Antibody Fv designs against acyl carrier protein

The starting design was an antibody Fv modelled against a largely helical face of acyl carrier protein. All structures and outcomes here are computed predictions, and none was tested experimentally.

Target: MNDYLNELTLLFQEVLENEDINLTEETNANDIDEWDSINHIYLVVEIEKKFNIKFSSSQILEWKNVGDIITSIKEKMK

Starting design: VH: QVQLQESGPGLVKPSQTLSLTCSFSGFSQPPDYVNIGWIRQPSGKGLEWLAHIGKGNKSDYNPSLKSRLTISKDTSKNQVSLKITSVTAADTAVYFCAHLHSHFLTFKYWGQGTLVTVSS VL: DIQMTQSTSSLSASVGDRVTITCRASQSISNYFNWYQQKPGKAVKLLIYYGSYLVSGVPSRFSGSGSGTDYTLTISSLQQEDFATYFCQQGYSLPITFGQGTKLEIK

Structure prediction before any mutation:
Amino acid sequence: MNDYLNELTLLFQEVLENEDINLTEETNANDIDEWDSINHIYLVVEIEKKFNIKFSSSQILEWKNVGDIITSIKEKMK
Amino acid sequence: QVQLQESGPGLVKPSQTLSLTCSFSGFSQPPDYVNIGWIRQPSGKGLEWLAHIGKGNKSDYNPSLKSRLTISKDTSKNQVSLKITSVTAADTAVYFCAHLHSHFLTFKYWGQGTLVTVSS
Amino acid sequence: DIQMTQSTSSLSASVGDRVTITCRASQSISNYFNWYQQKPGKAVKLLIYYGSYLVSGVPSRFSGSGSGTDYTLTISSLQQEDFATYFCQQGYSLPITFGQGTKLEIK
Repeated sequence: MNDYLNELTLLFQEVLENEDINLTEETNANDIDEWDSINHIYLVVEIEKKFNIKFSSSQILEWKNVGDIITSIKEKMK
Repeated sequence: QVQLQESGPGLVKPSQTLSLTCSFSGFSQPPDYVNIGWIRQPSGKGLEWLAHIGKGNKSDYNPSLKSRLTISKDTSKNQVSLKITSVTAADTAVYFCAHLHSHFLTFKYWGQGTLVTVSS
Repeated sequence: DIQMTQSTSSLSASVGDRVTITCRASQSISNYFNWYQQKPGKAVKLLIYYGSYLVSGVPSRFSGSGSGTDYTLTISSLQQEDFATYFCQQGYSLPITFGQGTKLEIK
């Protein structure tokens, strides 16, 4: 079940202002032109609100793809 | 690579309608998703948000000016237009268009502005 | 409407000085807060977004801080190219509102 991937896809579409975005766990910032440094922070803000969690600065810097984001969400929600 | 360019009449007489156009390019998303706002600045004064328009022609207006403003988008031309009716000297300003993040209301990219003078 | 107040309309400073510009919102805006730089004849430039994040390509001498109602832009070592007017802006709610601007003049 990819509930996190589906939820993140809707969130990315809203924040990056492009409803054509489709995520996989391998998706990274090079795959999506709208995923710039400003929108990266906006994505973090909206993910933290949605899941009621707080990421560390080091976690955010270490993310290489959407899969890493999902892993961090799961860890914080334990 | 994102570019925004305002064009306007330069000089408008009182009581007439001011028409402005913003041409935009270089966005990676389809033109309908591009959210453009208008901001003006009277000489020596602060910035005033006027209106914005985004996906599906969803638009919002500054309530203090709403009765005189019309914003529209032509996705086939990559253009956004603003009309201001019944202008007075108080409408003399530099007018900017800018890309607006629809959720965070941040103006990420701005045009250079175009001066409009309202004078007899 | 949320009022944004920059208490200082004009500052004079020398190259190398540390400069601080403040902005107060009339209510809490939860970091939906931006700083812009305006130079004559140039497009307005976003410097700081979401309260304190520096836009890529903006020199690291610029920083933003604050939360809630009180926000600050700092230039740690003023350079000649930093002569400009600086505006704060809230994006918490419509209507979008700006501070009156702070004109930074270099001696």

Residues are numbered sequentially along each chain, not by an antibody scheme. Heavy CDR-H1 and CDR-H2 met the target's acidic loops at N18, E19, D33 and E34. Heavy CDR-H3 reached from target V15 and E17 to the helix carrying I38, Y42, V45 and E46, and light-chain tyrosines lay along that same helix.

1. The first change was heavy T106W, in CDR-H3, where the threonine formed a hydrogen bond with target Y42. The design ranked far lower, and the start remained the incumbent. The variant could not be placed reliably on the target, so its contacts are unknown. Tryptophan may simply have been too bulky for a site filled by a small polar residue.

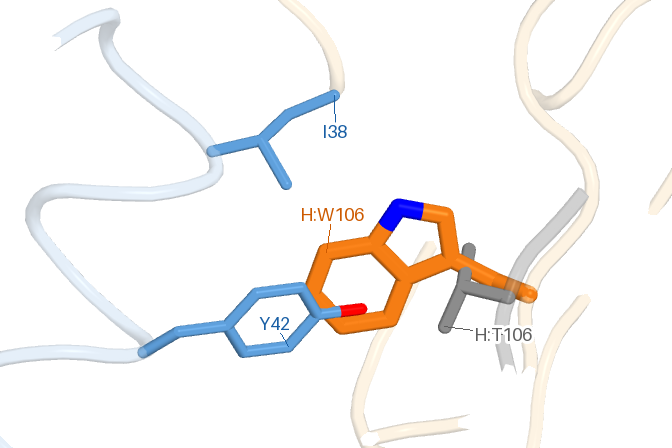
Heavy T106W is overlaid on the earlier pose near target I38 and Y42, with the old side chain gray, the new one orange and target residues blue. Each close-up shows one of several predicted models, with close polar atoms joined by dashes; the discussion ignores those that don't recur across predictions.

2. Heavy S102R and heavy K108R were made together in CDR-H3. S102 had hydrogen-bonded to target E17 through both backbone and side chain, while K108 formed a salt bridge with target D36 and rested against I38. Predicted affinity increased, and this design became the incumbent. R102 kept the backbone bond, and R108 kept the lysine's contacts. Elsewhere, heavy N35 gained a hydrogen bond to target E17, and light V55 met target I38. Arginine plausibly suits this acidic surface, but neither change can be credited alone.

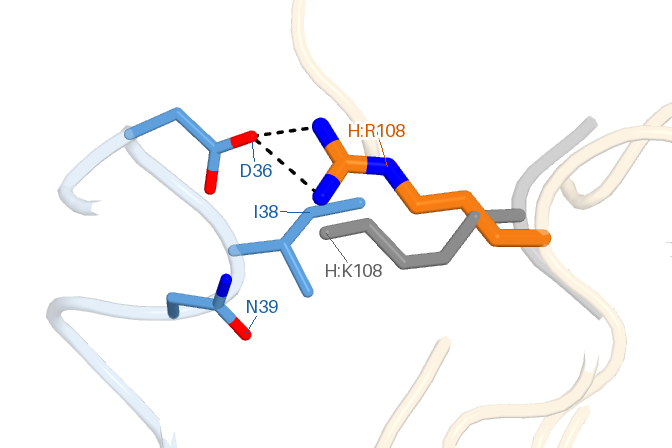
Heavy K108R is shown with target D36, I38 and N39.

3. Heavy H103T replaced a CDR-H3 histidine that hydrogen-bonded to target E14 and E46 and lay against E46. The result was a predicted gain, and the change was carried forward. Threonine only grazed those glutamates, so the contacts do not explain the gain. A smaller residue may have let the loop sit more comfortably.

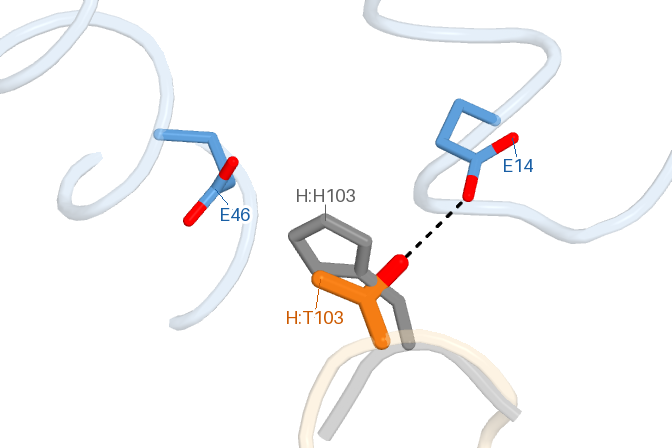
Heavy H103T is shown with target E14 and E46.

4. This design combined heavy K55R in CDR-H2 with heavy R102K in CDR-H3. K55 lay against target E19 in a salt bridge, and the backbone of R102 bonded to target E17. Predicted affinity was essentially unchanged, and the incumbent stayed. The new residues reproduced those contacts, suggesting that either basic side chain could serve in this setting.

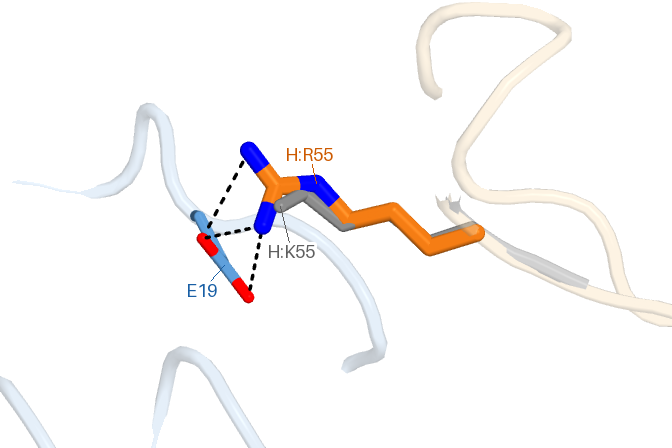
Heavy K55R is shown beside target E19.

5. Heavy H101I altered a CDR-H3 histidine that hydrogen-bonded to the backbone of target V15 and contacted V15, E17 and Y42. The change was computed to be unfavorable and was dropped. Isoleucine retained only the Y42 contact, and light Y50 also came against that tyrosine. The polar histidine ring probably linked the two sides of the site in a way that an aliphatic side chain could not.

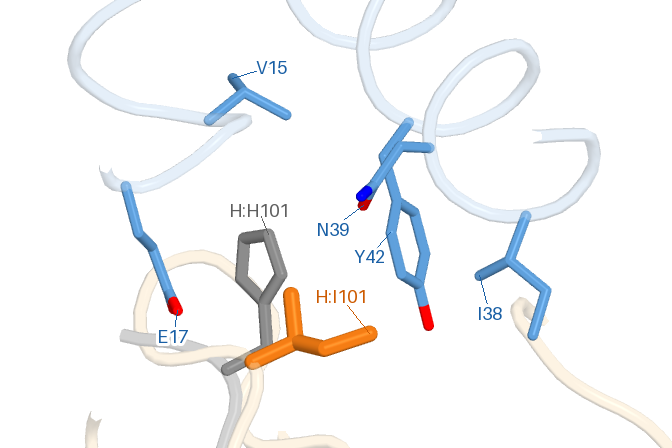
Heavy H101I is shown among target V15, E17, I38, N39 and Y42.

6. Heavy L100V shortened a CDR-H3 residue that had only marginal contact with target E17. The design ranked higher and became the incumbent. Valine was just as peripheral, but heavy R102 now lay against target E17 and formed a salt bridge with E19. The benefit was probably indirect, with the smaller, beta-branched residue adjusting how the loop presented that arginine.

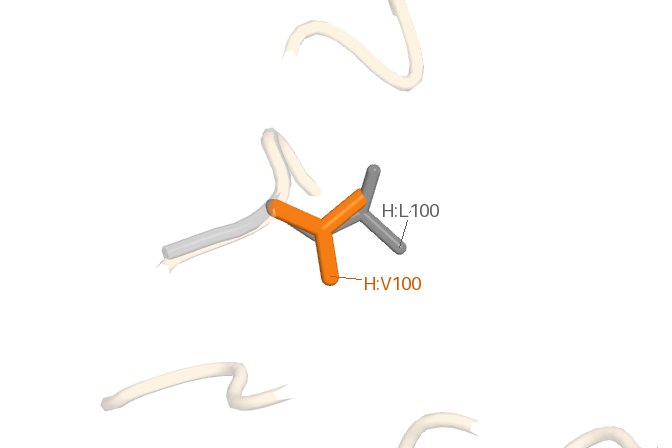
Heavy L100V is shown with no target residue near enough to be drawn.

7. Heavy Y33F removed the hydroxyl from a CDR-H1 tyrosine that lay across target N18, E19 and D20 and hydrogen-bonded to D20. The ranking hardly moved, so the tyrosine was retained. Phenylalanine covered the same residues without the hydrogen bond, which suggests that the bond added little.

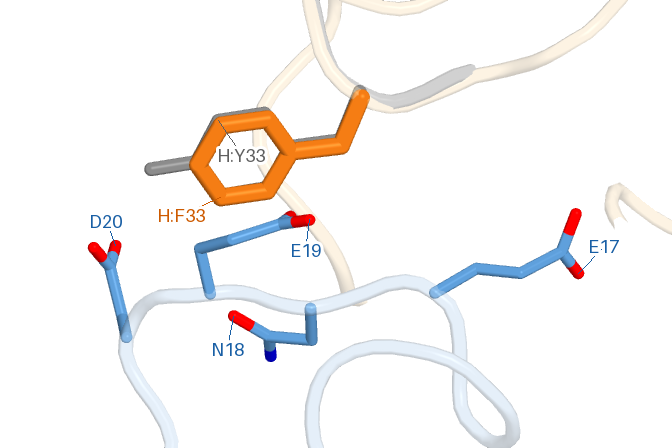
Heavy Y33F is shown with target E17, N18, E19 and D20.

8. Heavy T103Y put a large ring in place of the CDR-H3 threonine, which by now rested against target E14. Predicted affinity fell sharply, and the incumbent stood. Tyrosine contacted and hydrogen-bonded to target E46, while heavy R102 lost a salt bridge that it had been making with target E14. Both histidine and tyrosine engaged E46 here, yet both ranked below threonine, so bulk at this position may disturb the neighboring loop residues.

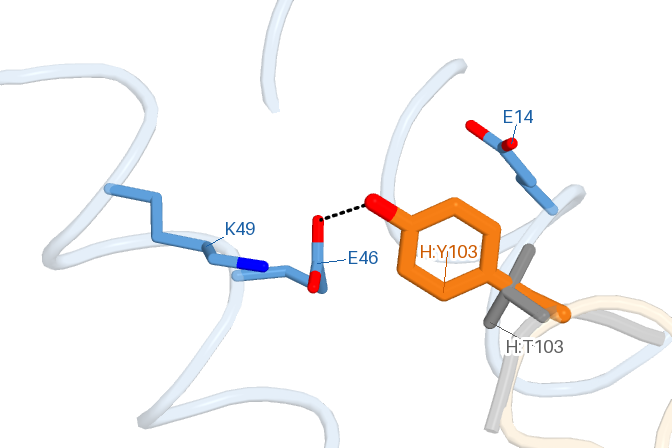
Heavy T103Y is shown with target E14, E46 and K49.

9. Heavy H99K exchanged a CDR-H3 histidine that hydrogen-bonded to target E17. The change was computed to be neutral and was not kept. Lysine formed a salt bridge with E17, while heavy K55 lost its own with target E19. The new charge pair apparently offered no net advantage, perhaps because it is costly to strip water from charged groups.

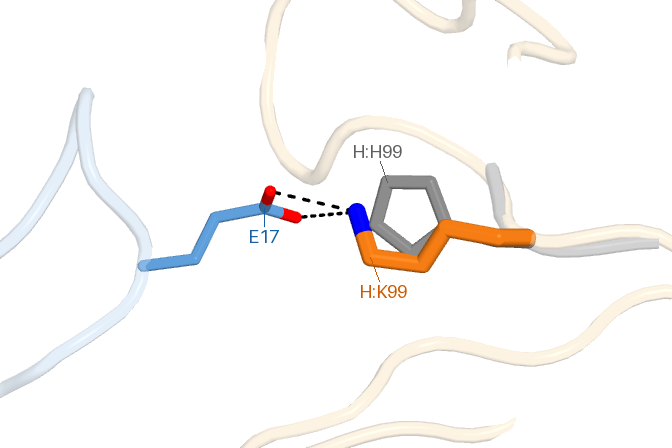
Heavy H99K is shown beside target E17.

10. Heavy Q29L replaced a CDR-H1 glutamine that hydrogen-bonded to the backbone of target L16 and contacted N18 and E34. A predicted loss followed, leaving the incumbent in place. Leucine still met N18 and E34 but made no bond to L16, and heavy Y33 lost contact with target E19. The glutamine amide probably helped to position this loop.

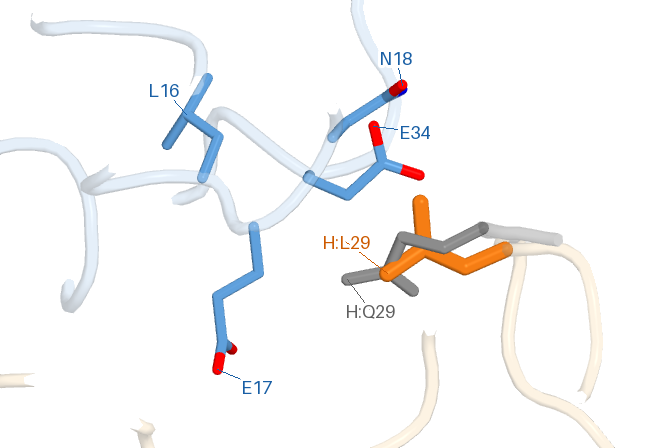
Heavy Q29L is shown with target L16, E17, N18 and E34.

11. Heavy F104V changed the CDR-H3 phenylalanine that lay over target Y42, V45 and E46. Predicted affinity decreased greatly, and the design was set aside. Valine reached only Y42. Heavy H101 and R102 no longer packed against target E17, and R102 lost its salt bridge with E19. New contacts, from heavy Y33 to target E17, heavy H101 to target N39 and light Y32 to target V45, did not compensate. Valine was probably too short to cover the helix and support the surrounding loop.

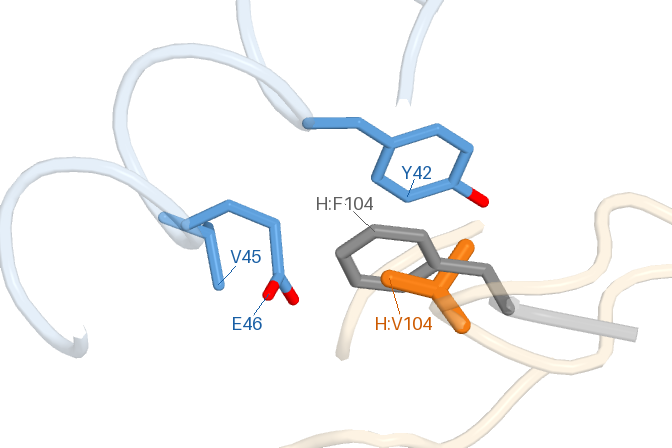
Heavy F104V is shown with target Y42, V45 and E46.

12. Heavy K55S removed the CDR-H2 lysine that paired with target E19. The design ranked level with the incumbent, which was retained. Serine made no consistent contact with the target. Heavy T103 gained a hydrogen bond to target E14, and light Y49 lost its bond to the backbone of target S37. The lysine's salt bridge therefore appeared dispensable.

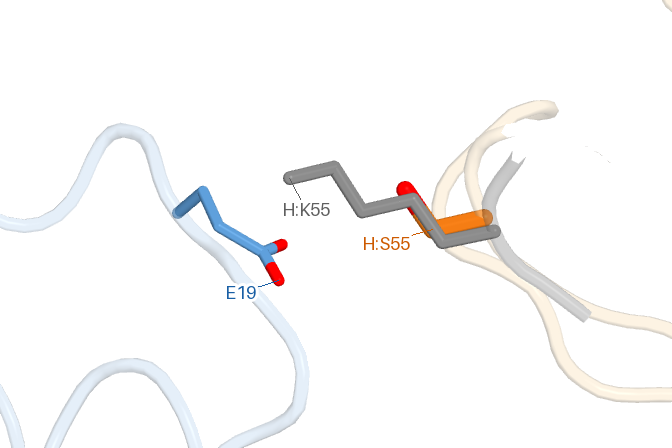
Heavy K55S is shown with target E19.

13. Heavy F104H placed a polar ring where the CDR-H3 phenylalanine covered target Y42, V45 and E46. There was no clear predicted gain or loss, and phenylalanine stayed. Histidine lay against Y42 and V45 and hydrogen-bonded to E46. Heavy H101 gained a bond to target N39 and light Y32 one to E46, while contacts from heavy H101 to target E17, light Y49 to S37 and light V55 to I38 lapsed. Set beside the valine result, this suggests that a flat ring mattered more than hydrophobicity alone.

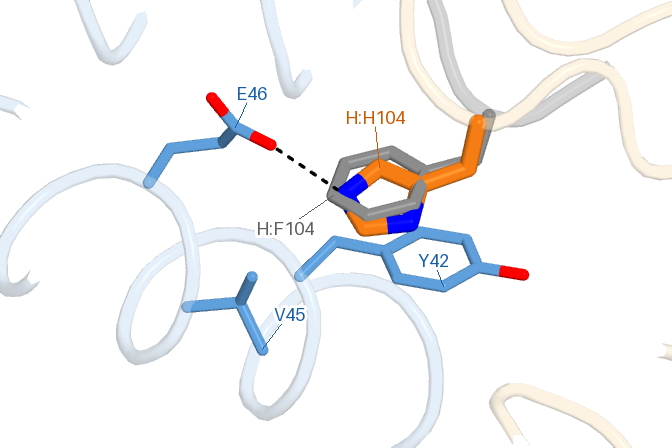
Heavy F104H is shown with target Y42, V45 and E46.

14. Light Y50V replaced a CDR-L2 tyrosine that rested on target V45. Predicted affinity held about steady, and the change was not adopted. Valine contacted target Y42 instead, and light Y32 gained a hydrogen bond to target E46. This position did not seem to need a ring.

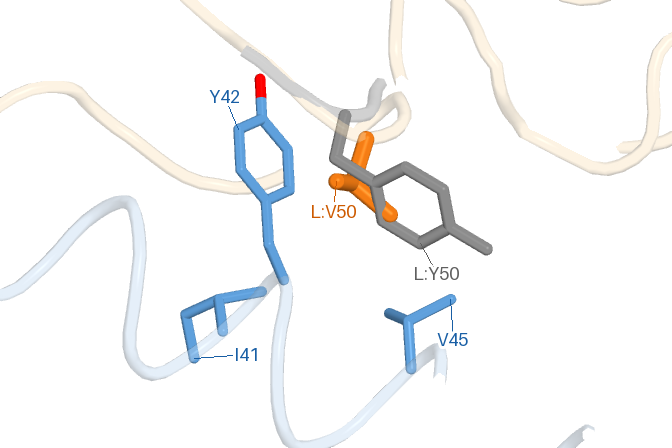
Light Y50V is shown with target I41, Y42 and V45.

15. Heavy P30H changed a CDR-H1 proline that only brushed target N18 and D20. The design ranked about the same, so the incumbent remained. Histidine found no lasting target contact, consistent with a position at the edge of the interface.

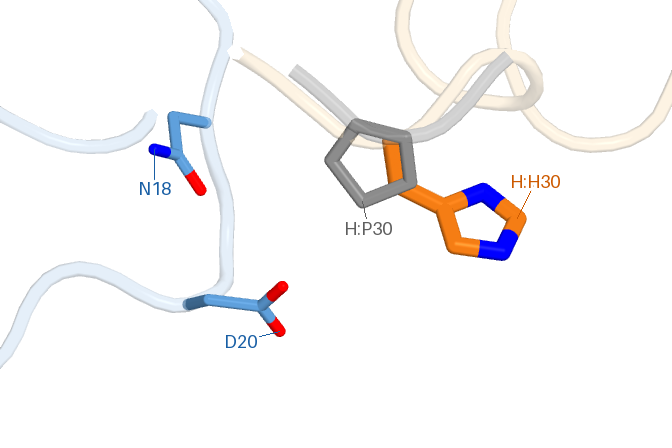
Heavy P30H is shown with target N18 and D20.

16. Light Y49W enlarged a framework tyrosine that contacted target I38, I41 and Y42 and hydrogen-bonded to the backbone of S37. This was computed to be strongly unfavorable and was discarded. Tryptophan met the same side chains but lacked the hydrogen bond. That bond had also vanished in designs 12 and 13 without a net penalty, so a poor fit of the larger ring is the likelier cause.

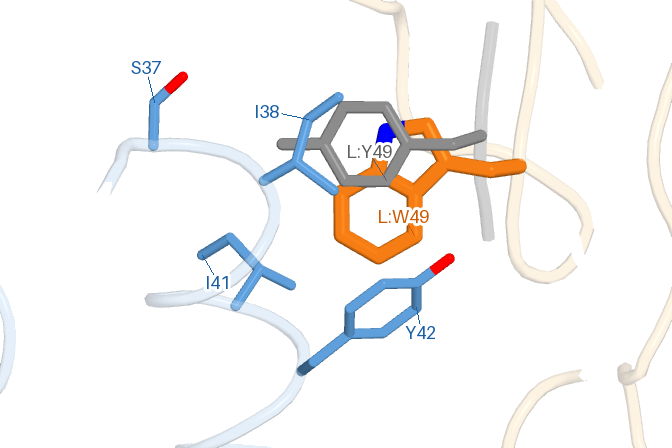
Light Y49W is shown with target S37, I38, I41 and Y42.

17. Light Y50I substituted isoleucine for the CDR-L2 tyrosine next to target V45. Predicted affinity showed little change, and the incumbent was kept. Isoleucine contacted target I41, Y42 and V45, while light Y49 lost its bond to target S37. As with valine, the position appeared to tolerate a different hydrophobic shape without benefiting from it.

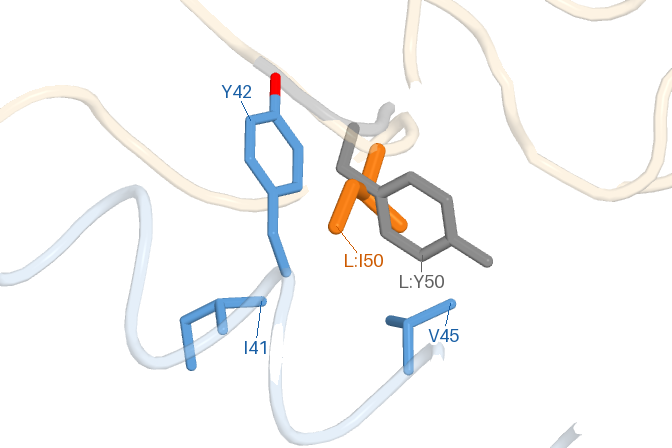
Light Y50I is shown with target I41, Y42 and V45.

The best design overall was design 6, carrying heavy L100V, S102R, H103T and K108R. It ranked far higher than the start, and its interface was predicted with confidence.

Final design: VH: QVQLQESGPGLVKPSQTLSLTCSFSGFSQPPDYVNIGWIRQPSGKGLEWLAHIGKGNKSDYNPSLKSRLTISKDTSKNQVSLKITSVTAADTAVYFCAHVHRTFLTFRYWGQGTLVTVSS VL: DIQMTQSTSSLSASVGDRVTITCRASQSISNYFNWYQQKPGKAVKLLIYYGSYLVSGVPSRFSGSGSGTDYTLTISSLQQEDFATYFCQQGYSLPITFGQGTKLEIK

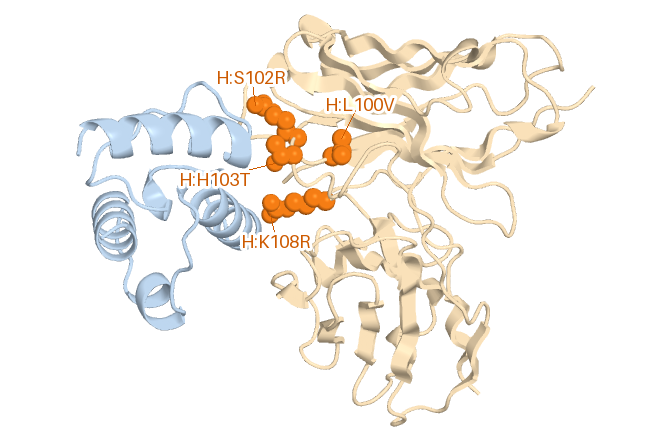
The final complex is shown with the target pale blue, the binder pale orange and the side chains that differ from the start as orange spheres.

Against this target, the predictions favor polar and basic groups facing the acidic patches and well-fitted rings along the helix. Heavy Q29 and H101 are best left able to hydrogen-bond to the target backbone at L16 and V15. Arginines at heavy 102 and 108, favorable when introduced together, pair with target E14 and E19 and with D36, respectively. Over target I38 to E46, the predictions favor phenylalanine or histidine at heavy 104 and tyrosine at light 49.

Compact residues are preferred at several CDR-H3 positions: valine at heavy 100 and threonine at heavy 103 and 106. Heavy 30, 33, 55 and 99 and light 50 tolerated the replacements tried. The changes to avoid are large aromatics at heavy 103 or 106, tryptophan at light 49, a short aliphatic residue at heavy 104, and aliphatic substitutes for heavy Q29 or H101.